# Designing a minibinder against a fumarylacetoacetate hydrolase family protein

The target is a fumarylacetoacetate hydrolase family protein from Eubacteriales.

Target sequence: MRLVTYEIEHKSGLGVISKDGRWIYPLTSLDMDYKTMQELIENISDSEKQLLDYASGQDPYKIKGAAPMEEVCLKAPIPYPKQDVICLGVNYMAHAEESARYKKEEFNGERPFAIYFSKRVNRATAPGEGIPSHQDIVKDLDYEAELAVIIGREASHVPASQVKDYIFGYTIINDVSARTLQTQHKQWYFGKGLDGFLPMGPCIATVDELQYPPHVQIQSRVNGELRQDSNTRLLIFDIDHIVSELSQGMTLKAGTIIATGTPAGVGMGFNPPRFLKPGDVVECTIEGIGTIANKVMD

Starting binder sequence: MAALLRARRAVQKKLRVVEKKFRAAMAVSEELRDSSAEEDRRAFENAMRIFRPVMKLLRQNNRLKRQIERLRRQ

Predicted complex (target, then binder):
Amino acid sequence: MRLVTYEIEHKSGLGVISKDGRWIYPLTSLDMDYKTMQELIENISDSEKQLLDYASGQDPYKIKGAAPMEEVCLKAPIPYPKQDVICLGVNYMAHAEESARYKKEEFNGERPFAIYFSKRVNRATAPGEGIPSHQDIVKDLDYEAELAVIIGREASHVPASQVKDYIFGYTIINDVSARTLQTQHKQWYFGKGLDGFLPMGPCIATVDELQYPPHVQIQSRVNGELRQDSNTRLLIFDIDHIVSELSQGMTLKAGTIIATGTPAGVGMGFNPPRFLKPGDVVECTIEGIGTIANKVMD
Amino acid sequence: MAALLRARRAVQKKLRVVEKKFRAAMAVSEELRDSSAEEDRRAFENAMRIFRPVMKLLRQNNRLKRQIERLRRQ
């Protein structure tokens, strides 16, 4: 099933997307009174998941308050993450080669260890919401389409063979980056963590919605032009590895968000570079999840 | 603390029984999905009727879970 945080007439709620993608069914119409997606992830039972999945296949006339998709305002599924997003850097081989070129560094074709970094977020950016360009301090704004994994239950010392049991689902993240700030400070934290730099959505696709491990197309477009076009099967460190490794020294709580990396085709990777400008529209698409689109603002 | 843990275990035992009945009702409803619009609507309404006791117990379980978590933080 595909779960959303949405707003209609200035009232926010949780919903499930109908299987045909045309409707949002309010969770309150199924007697589920979760106030936030975070609360839902922490407390939802298997029976409630089964009811939601069953209801998502029903005709809209059976579901009180069913709303057409075009009549709602989608929010980021998790607007206020409890912690920074855990991110993978350079986790596609073609992007590792691309990154070495624009940094003017040698790359020996080996990636012995995952690169982890923290992405600060006060509030995730909704589908259709503007991305602030921060022009006073940023000249080289960039996009990164990423599959994000959402932890469904507390994970500690998890064997790689059991990781699927701890995953709630997936969403799309645009890991928006200010490239000069990212590199000048040696630690990527500043360049990755400016306000508005976490577009997220359009939904959470629960773990059963995709094949496991997910081998899905991932794309980005700027003003309709294809920029990134890859597949998540090409992750250097896969979801099982990432979650298992992090869980050896961290307790990954329900609602923890892990962005798994971006493929080649970031703006910095072009010659000459193709950075984002005010007025540009960035789309990130992942097969089986959907598309998020955000306009860069002055 | 001990009383809250016992209460939650009792609710969870009842949940397992009623959840089994609900899963059986959903299976019957899926068999009737392609029937007439009236039969399909009735099958959905019956599944919801059987689920309502499950929802009451789930809400009680969640309240007890939150109470236990609050005491553990003190």
């Amino acid at each position: 099933m595909r779960l959303v945080t949405y707003e209609i007439e200035h009232k926010s709620g949780l919903g499930v997307i109908s299987k045909d993608g045309r409707w949002i069914y309010p969770l309150t119409s199924l007697d589920m009174d979760y106030k936030t997606m975070q609360e839902l992830i922490e407390n939802i039972s298997d029976s409630e998941k089964q009811l939601l999945d069953y209801a998502s296949g029903q005709d809209p006339y059976k579901i009180k308050g069913a709303a057409p998709m075009e009549e709602v305002c989608l929010k980021a599924p998790i607007p206020y993450p409890k912690q920074d997003v855990i991110c993978l850097g350079v986790n596609y081989m073609a992007h590792a080669e691309e990154s070495a070129r624009y940094k003017k560094e040698e790359f020996n074709g080996e990636r012995p260890f995952a690169i982890y970094f923290s992405k600060r977020v006060n509030r995730a950016t909704a589908p259709g919401e503007g991305i602030p360009s921060h022009q006073d301090i940023v000249k080289d704004l960039d996009y990164e389409a990423e599959l994000a994994v959402i932890i469904g239950r507390e994970a500690s010392h998890v064997p790689a063979s059991q990781v699927k049991d701890y995953i709630f689902g997936y969403t799309i993240i645009n890991d928006v980056s200010a490239r000069t700030l990212q590199t000048q400070h040696k630690q990527w934290y500043f360049g990755k963590g400016l306000d508005g730099f976490l577009p997220m959505g359009p939904c959470i696709a629960t773990v059963d919605e995709l094949q496991y491990p997910p081998h899905v197309q991932i794309q980005s477009r700027v003003n309709g032009e294809l920029r990134q076009d890859s597949n998540t099967r090409l992750l250097i460190f896969d979801i099982d590895h990432i979650v298992s490794e992090l869980s050896q020294g961290m307790t990954l709580k329900a609602g923890t968000i892990i962005a798994t990396g971006t493929p080649a085709g970031v703006g910095m990777g072009f010659n000459p570079p193709r950075f984002l400008k005010p007025g540009d529209v960035v789309e990130c698409t992942i097969e089986g999840i959907g598309t998020i689109a955000n306009k860069v603002m002055d | 603390m001990a009383a809250l843990l016992r209460a939650r275990r009792a609710v969870q035992k009842k949940l397992r029984v009623v959840e089994k009945k609900f899963r059986a009702a959903m299976a019957v409803s899926e068999e009737l999905r392609d029937s007439s619009a009236e039969e399909d609507r009735r099958a959905f309404e019956n599944a919801m009727r059987i689920f309502r006791p499950v929802m009451k117990l789930l809400r009680q379980n969640n309240r007890l879970k939150r109470q236990i978590e609050r005491l553990r933080r003190q």

All structures here are modelled, and all effects on binding are predicted from those models rather than measured.

1. What happens when the starting binder, the first reference, takes the replacements Phe22 to Leu and Asp40 to Glu? Phe22, in helix 1, rests on target Leu51, while Asp40, in helix 2, forms a salt bridge with target Lys62 near the like-charged target Asp59. Predicted binding is essentially unchanged, so the reference stays. Leu22 has no lasting contact, but binder Met26 now reaches target Leu51 and may compensate. Glu40 keeps the negative charge and the salt bridge.

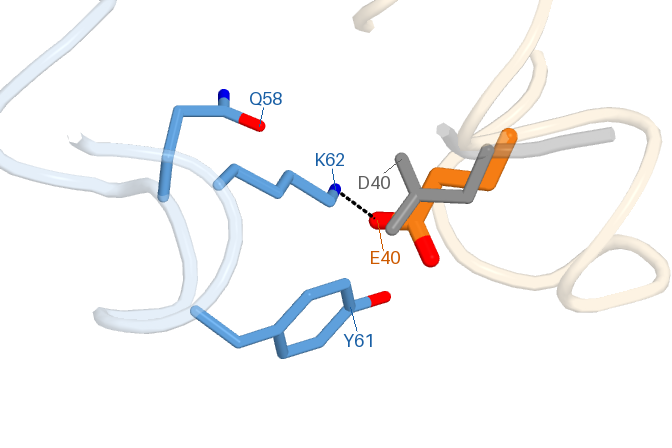
Asp40 to Glu beside target Gln58, Tyr61 and Lys62, with the old side chain gray, the new one orange and target residues blue. Each close-up shows one of several predicted models, with close polar atoms joined by dashes; a bond that most other predictions lack is treated as absent in the text.

2. How does the binder fare with Phe44 to Asn and Met55 to Ile, both in helix 2? Phe44 nestles among target Tyr54, Gln58, Lys62 and Ile63, and Met55 lies against target Asp31 and Met32. The pair is predicted to diminish binding and is dropped. The variant cannot be placed reliably on the target. A small polar amide probably fills the ring's space poorly, though Ile55 may share the blame.

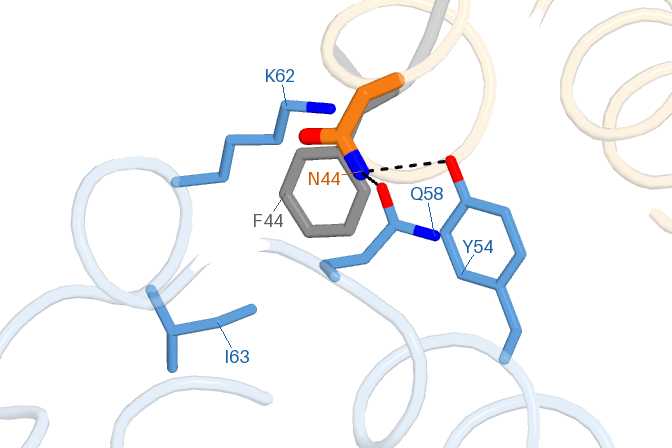
Phe44 to Asn, with target Tyr54, Gln58, Lys62 and Ile63.

3. What does Val54 to Asn do, given that this valine in the binder's helix 2 only grazes target Ser47? It is predicted to diminish binding sharply, and the reference stands. No dependable binding arrangement emerges, and so faint an original contact does not explain the loss. Asparagine, which is polar and a poor helix former, may disturb the binder's own packing.

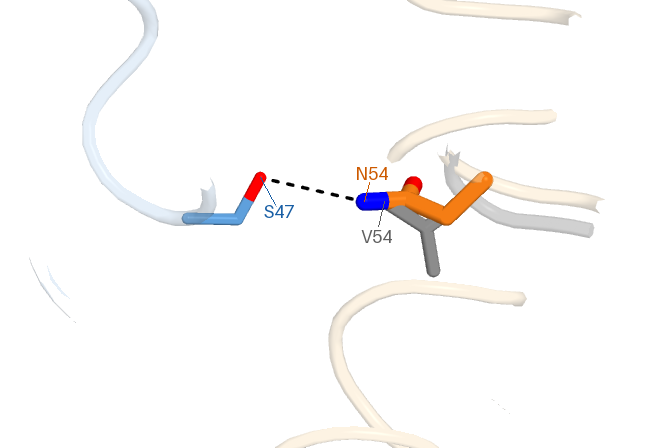
Val54 to Asn, with target Ser47.

4. What follows from Phe44 to Lys alone, where the binder's ring meets target Tyr54, Gln58, Lys62 and Ile63? Binding is predicted to diminish greatly, so Phe44 stays. The new contacts are uncertain because the variant has no trustworthy placement. Lysine lacks the broad aromatic face and would bring a positive charge near target Lys62, both plausible reasons for the loss.

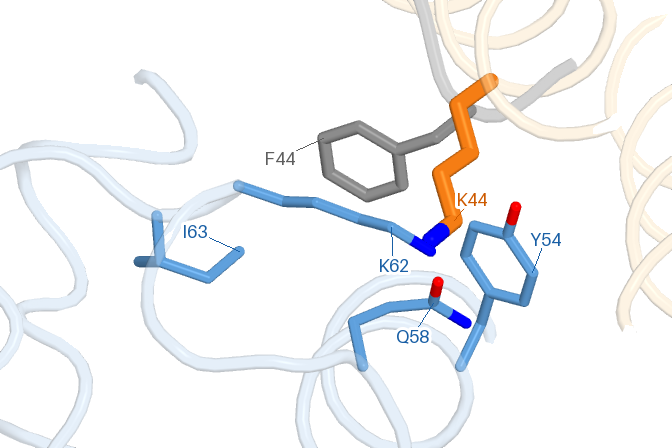
Phe44 to Lys, overlaid on the reference's pose, with target Tyr54, Gln58, Lys62 and Ile63.

5. Binder Glu19, in helix 1, lies against target Ser47 and hydrogen bonds to it, so what comes of Glu19 to Ile? Predicted binding holds about level, and the replacement is not kept. Ile19 merely brushes that serine. Elsewhere, binder Asp40 gains a hydrogen bond to target Tyr61, while binder Met55 and Leu58 lose packing. The Glu19 hydrogen bond seems dispensable, or its loss is offset.

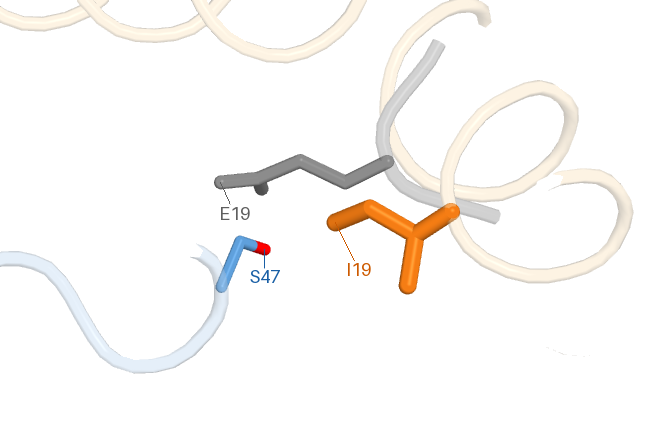
Glu19 to Ile, with target Ser47.

6. What is the effect of combining Ala37 to Ser with Phe44 to Lys in the binder's helix 2? Ala37 just reaches target Tyr61, and Phe44 occupies the patch around target Tyr54 and Lys62. This variant is predicted to diminish binding severely and is set aside. Its position on the target is unresolved. Lys44 alone gives a similarly large loss, so it is the likely cause, and Ser37 offers no evident rescue.

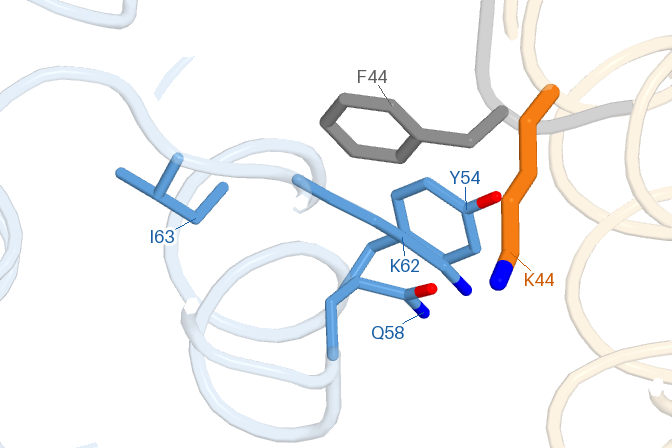
Phe44 to Lys in this variant, superimposed on the reference's pose, with target Tyr54, Gln58, Lys62 and Ile63.

7. How does the binder respond to Arg41 to Leu, at a helix 2 position that leans on target Tyr61? The replacement is predicted to boost binding greatly, and this variant becomes the reference. Leu41 packs against both Tyr61 and Lys62 of the target. Leucine probably suits the tyrosine ring and the hydrocarbon stem of the lysine, and it removes a positive charge from beside that lysine.

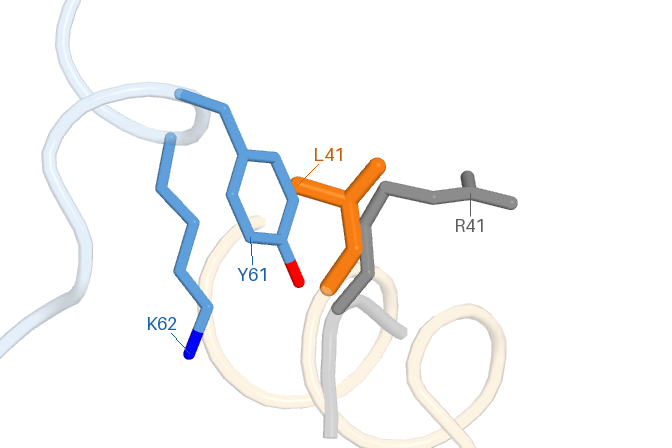
Arg41 to Leu, with target Tyr61 and Lys62.

8. With Leu41 in place, what does the binder replacement Ser29 to Gly do? Ser29, in helix 1, touches target Tyr54 and hydrogen bonds to it. A boost in binding is predicted, and Gly29 joins the reference. Glycine hardly touches the tyrosine, and binder Phe51 loses its contact with target Ser47, so the contacts do not explain the gain. Removing the side chain may give the tyrosine room to settle.

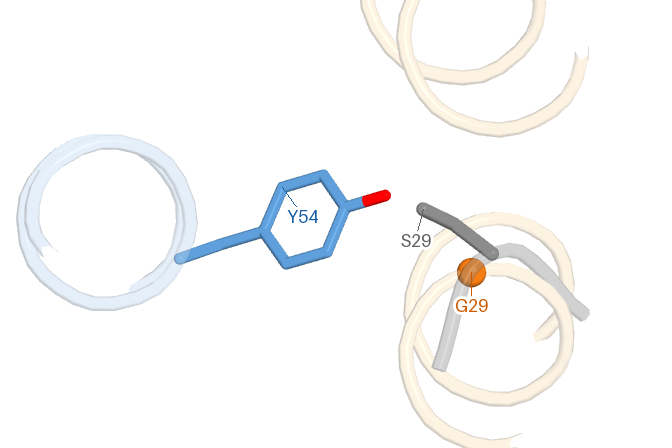
Ser29 to Gly, with target Tyr54.

9. What results from Glu30 to Leu in helix 1 and Ala47 to Gly in helix 2, where both original binder residues press against target Tyr54? Together they are predicted to diminish binding steeply, and neither is kept. Leu30 still meets the tyrosine, but Gly47 has no stable contact. Losing alanine's methyl group may leave a gap or loosen the helix, and losing glutamate's polar tip may also matter. This variant cannot separate these effects.

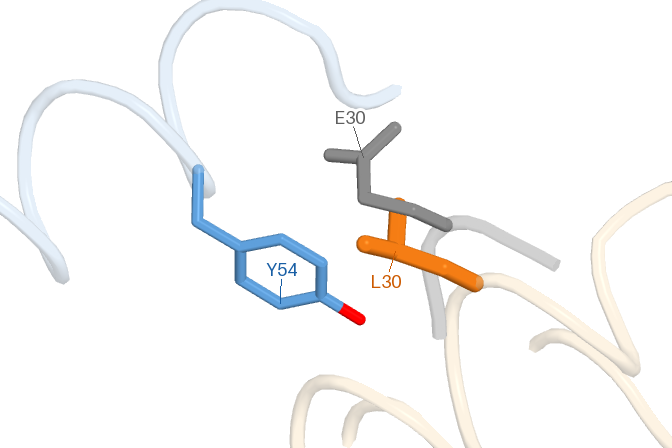
Glu30 to Leu, with target Tyr54.

10. What about Ala43 to Gly with Met55 to Arg, both in the binder's helix 2? In the reference, Ala43 skims target Tyr54 and Met55 now rests on target Glu48. The pair is predicted to boost binding, and both replacements carry forward. Gly43 still skims the tyrosine, Arg55 lies against target Asp31, and binder Phe44 adds a contact with target Ala55. Arginine's positive charge plausibly suits the acidic surface, although no salt bridge appears for it and neither replacement can be credited alone.

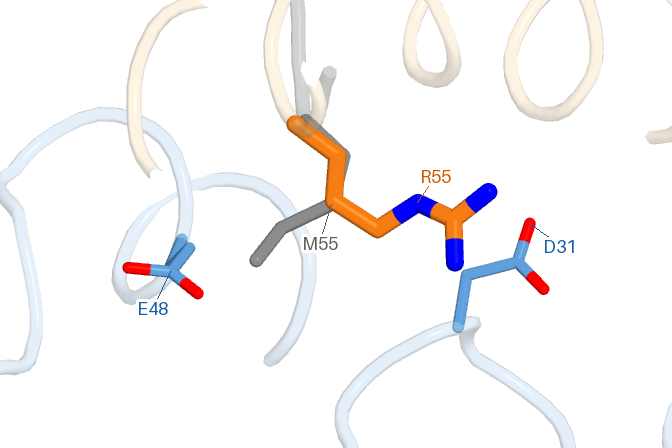
Met55 to Arg, with target Asp31 and Glu48.

11. How do Arg33 to Met and Asp40 to Ser affect the binder? Arg33, in helix 1, hydrogen bonds to the backbone of target Gly57, touches target Gln58 and sits near the like-charged target Lys62, which pairs with Asp40. Binding is predicted to diminish, so the reference is retained. Met33 packs against target Tyr54 and Gly57, Ser40 hydrogen bonds to target Lys62, and binder Arg52 loses its salt bridge to target Asp31. The added packing may not repay the lost backbone hydrogen bond and charge pairing, though each replacement's share is unknown.

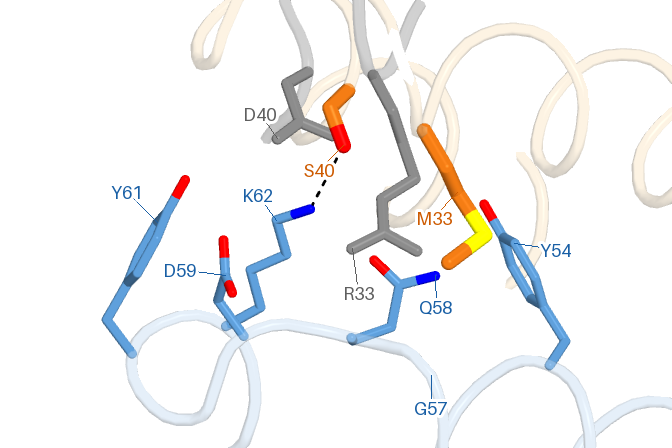
Arg33 to Met and Asp40 to Ser, with target Tyr54, Gly57, Gln58, Asp59, Tyr61 and Lys62.

12. Binder Asn62, in helix 2, makes only glancing contact with target Asn43, so what does Asn62 to His do? The prediction is for little change in binding, and Asn62 stays. His62 makes the same light contact, which suggests a peripheral position. Binder Arg55 gains a salt bridge with target Asp33 without evident benefit.

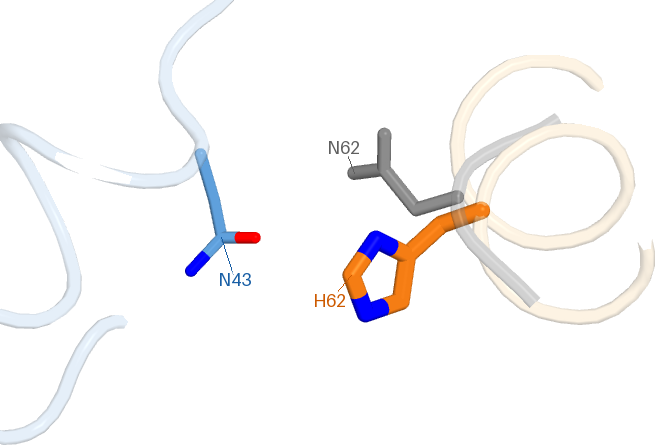
Asn62 to His, with target Asn43.

13. What if Asn62 to His comes with Arg23 to Phe in the binder's helix 1? Arg23 scarcely reaches target Gln50, and Asn62 grazes target Asn43. Predicted binding stays much the same, and neither replacement is adopted. Phe23 lies against target Ser47 and Gln50, His62 hydrogen bonds to target Asn43, and binder Arg55 pairs with target Asp33. Losses may cancel these gains, since binder Phe44 leaves target Ala55 and binder Arg52 gives up its salt bridge to target Asp31.

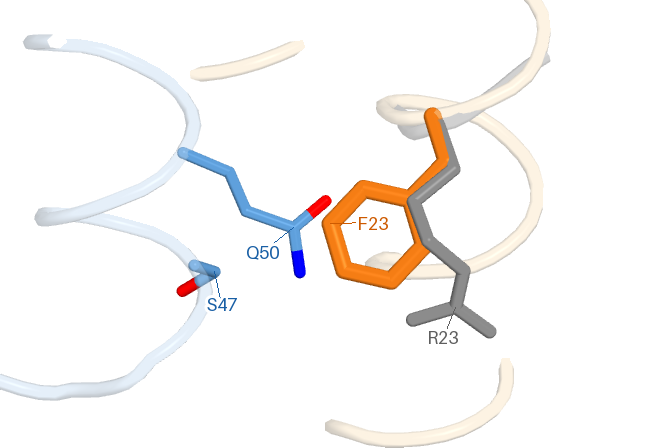
Arg23 to Phe, with target Ser47 and Gln50.

14. Where do Met26 to Val and Asp40 to Glu leave the binder? Met26, in helix 1, contacts target Gln50 and Tyr54, and Asp40 pairs with target Lys62 near target Asp59. No appreciable shift in binding is predicted, and the reference remains. Both new side chains preserve those contacts, which probably explains the tolerance. Binder Phe22 gains packing on target Ser47 and Gln50, while binder Arg52 again loses its salt bridge.

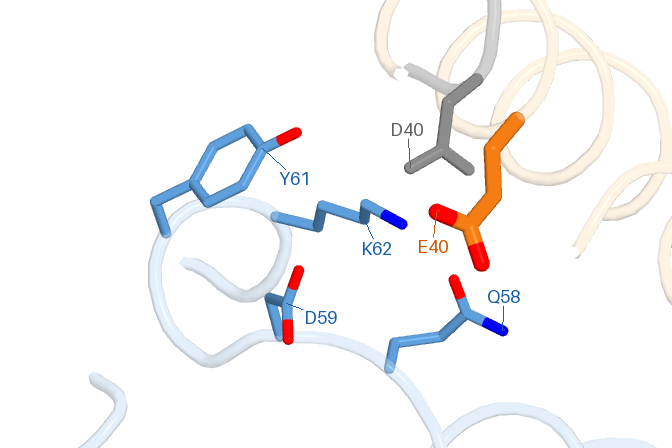
Asp40 to Glu, with target Gln58, Asp59, Tyr61 and Lys62.

The best design overall is variant 10, which carries Ser29 to Gly, Arg41 to Leu, Ala43 to Gly and Met55 to Arg. Together these are predicted to boost binding greatly over the start, and the interface is modelled with confidence.

Final binder sequence: MAALLRARRAVQKKLRVVEKKFRAAMAVGEELRDSSAEEDLRGFENAMRIFRPVRKLLRQNNRLKRQIERLRRQ

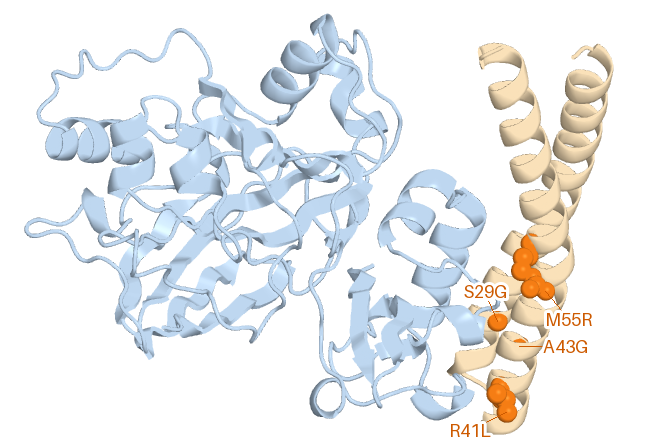
The whole final complex, with the target pale blue, the binder pale orange and side chains that differ from the start as orange spheres.

The predictions favor a binder that covers the target's Tyr54, Tyr61 and Lys62 with nonpolar side chains: an aromatic ring at binder position 44 and leucine at 41, the clearest single gain. Around target Tyr54, they favor glycine at binder position 29, with Glu30 and Ala47 retained and either methionine or valine at 26. Binder Phe22, Met48 and Phe51 extend the modelled packing over target Leu51.

Among the binder's polar positions, the predictions favor Arg33 against the target backbone, together with an acidic residue at 40, Asp or Glu, to pair with target Lys62. Arginine at binder position 55, near target Asp31 and Asp33, is favored in combination with Gly43. The replacements tried at binder positions 19, 22, 23 and 62 make little predicted difference, even when they add contacts. The predictions argue against lysine at binder position 44 and asparagine at 54, and against the pairs Asn44 with Ile55, Leu30 with Gly47, and Met33 with Ser40.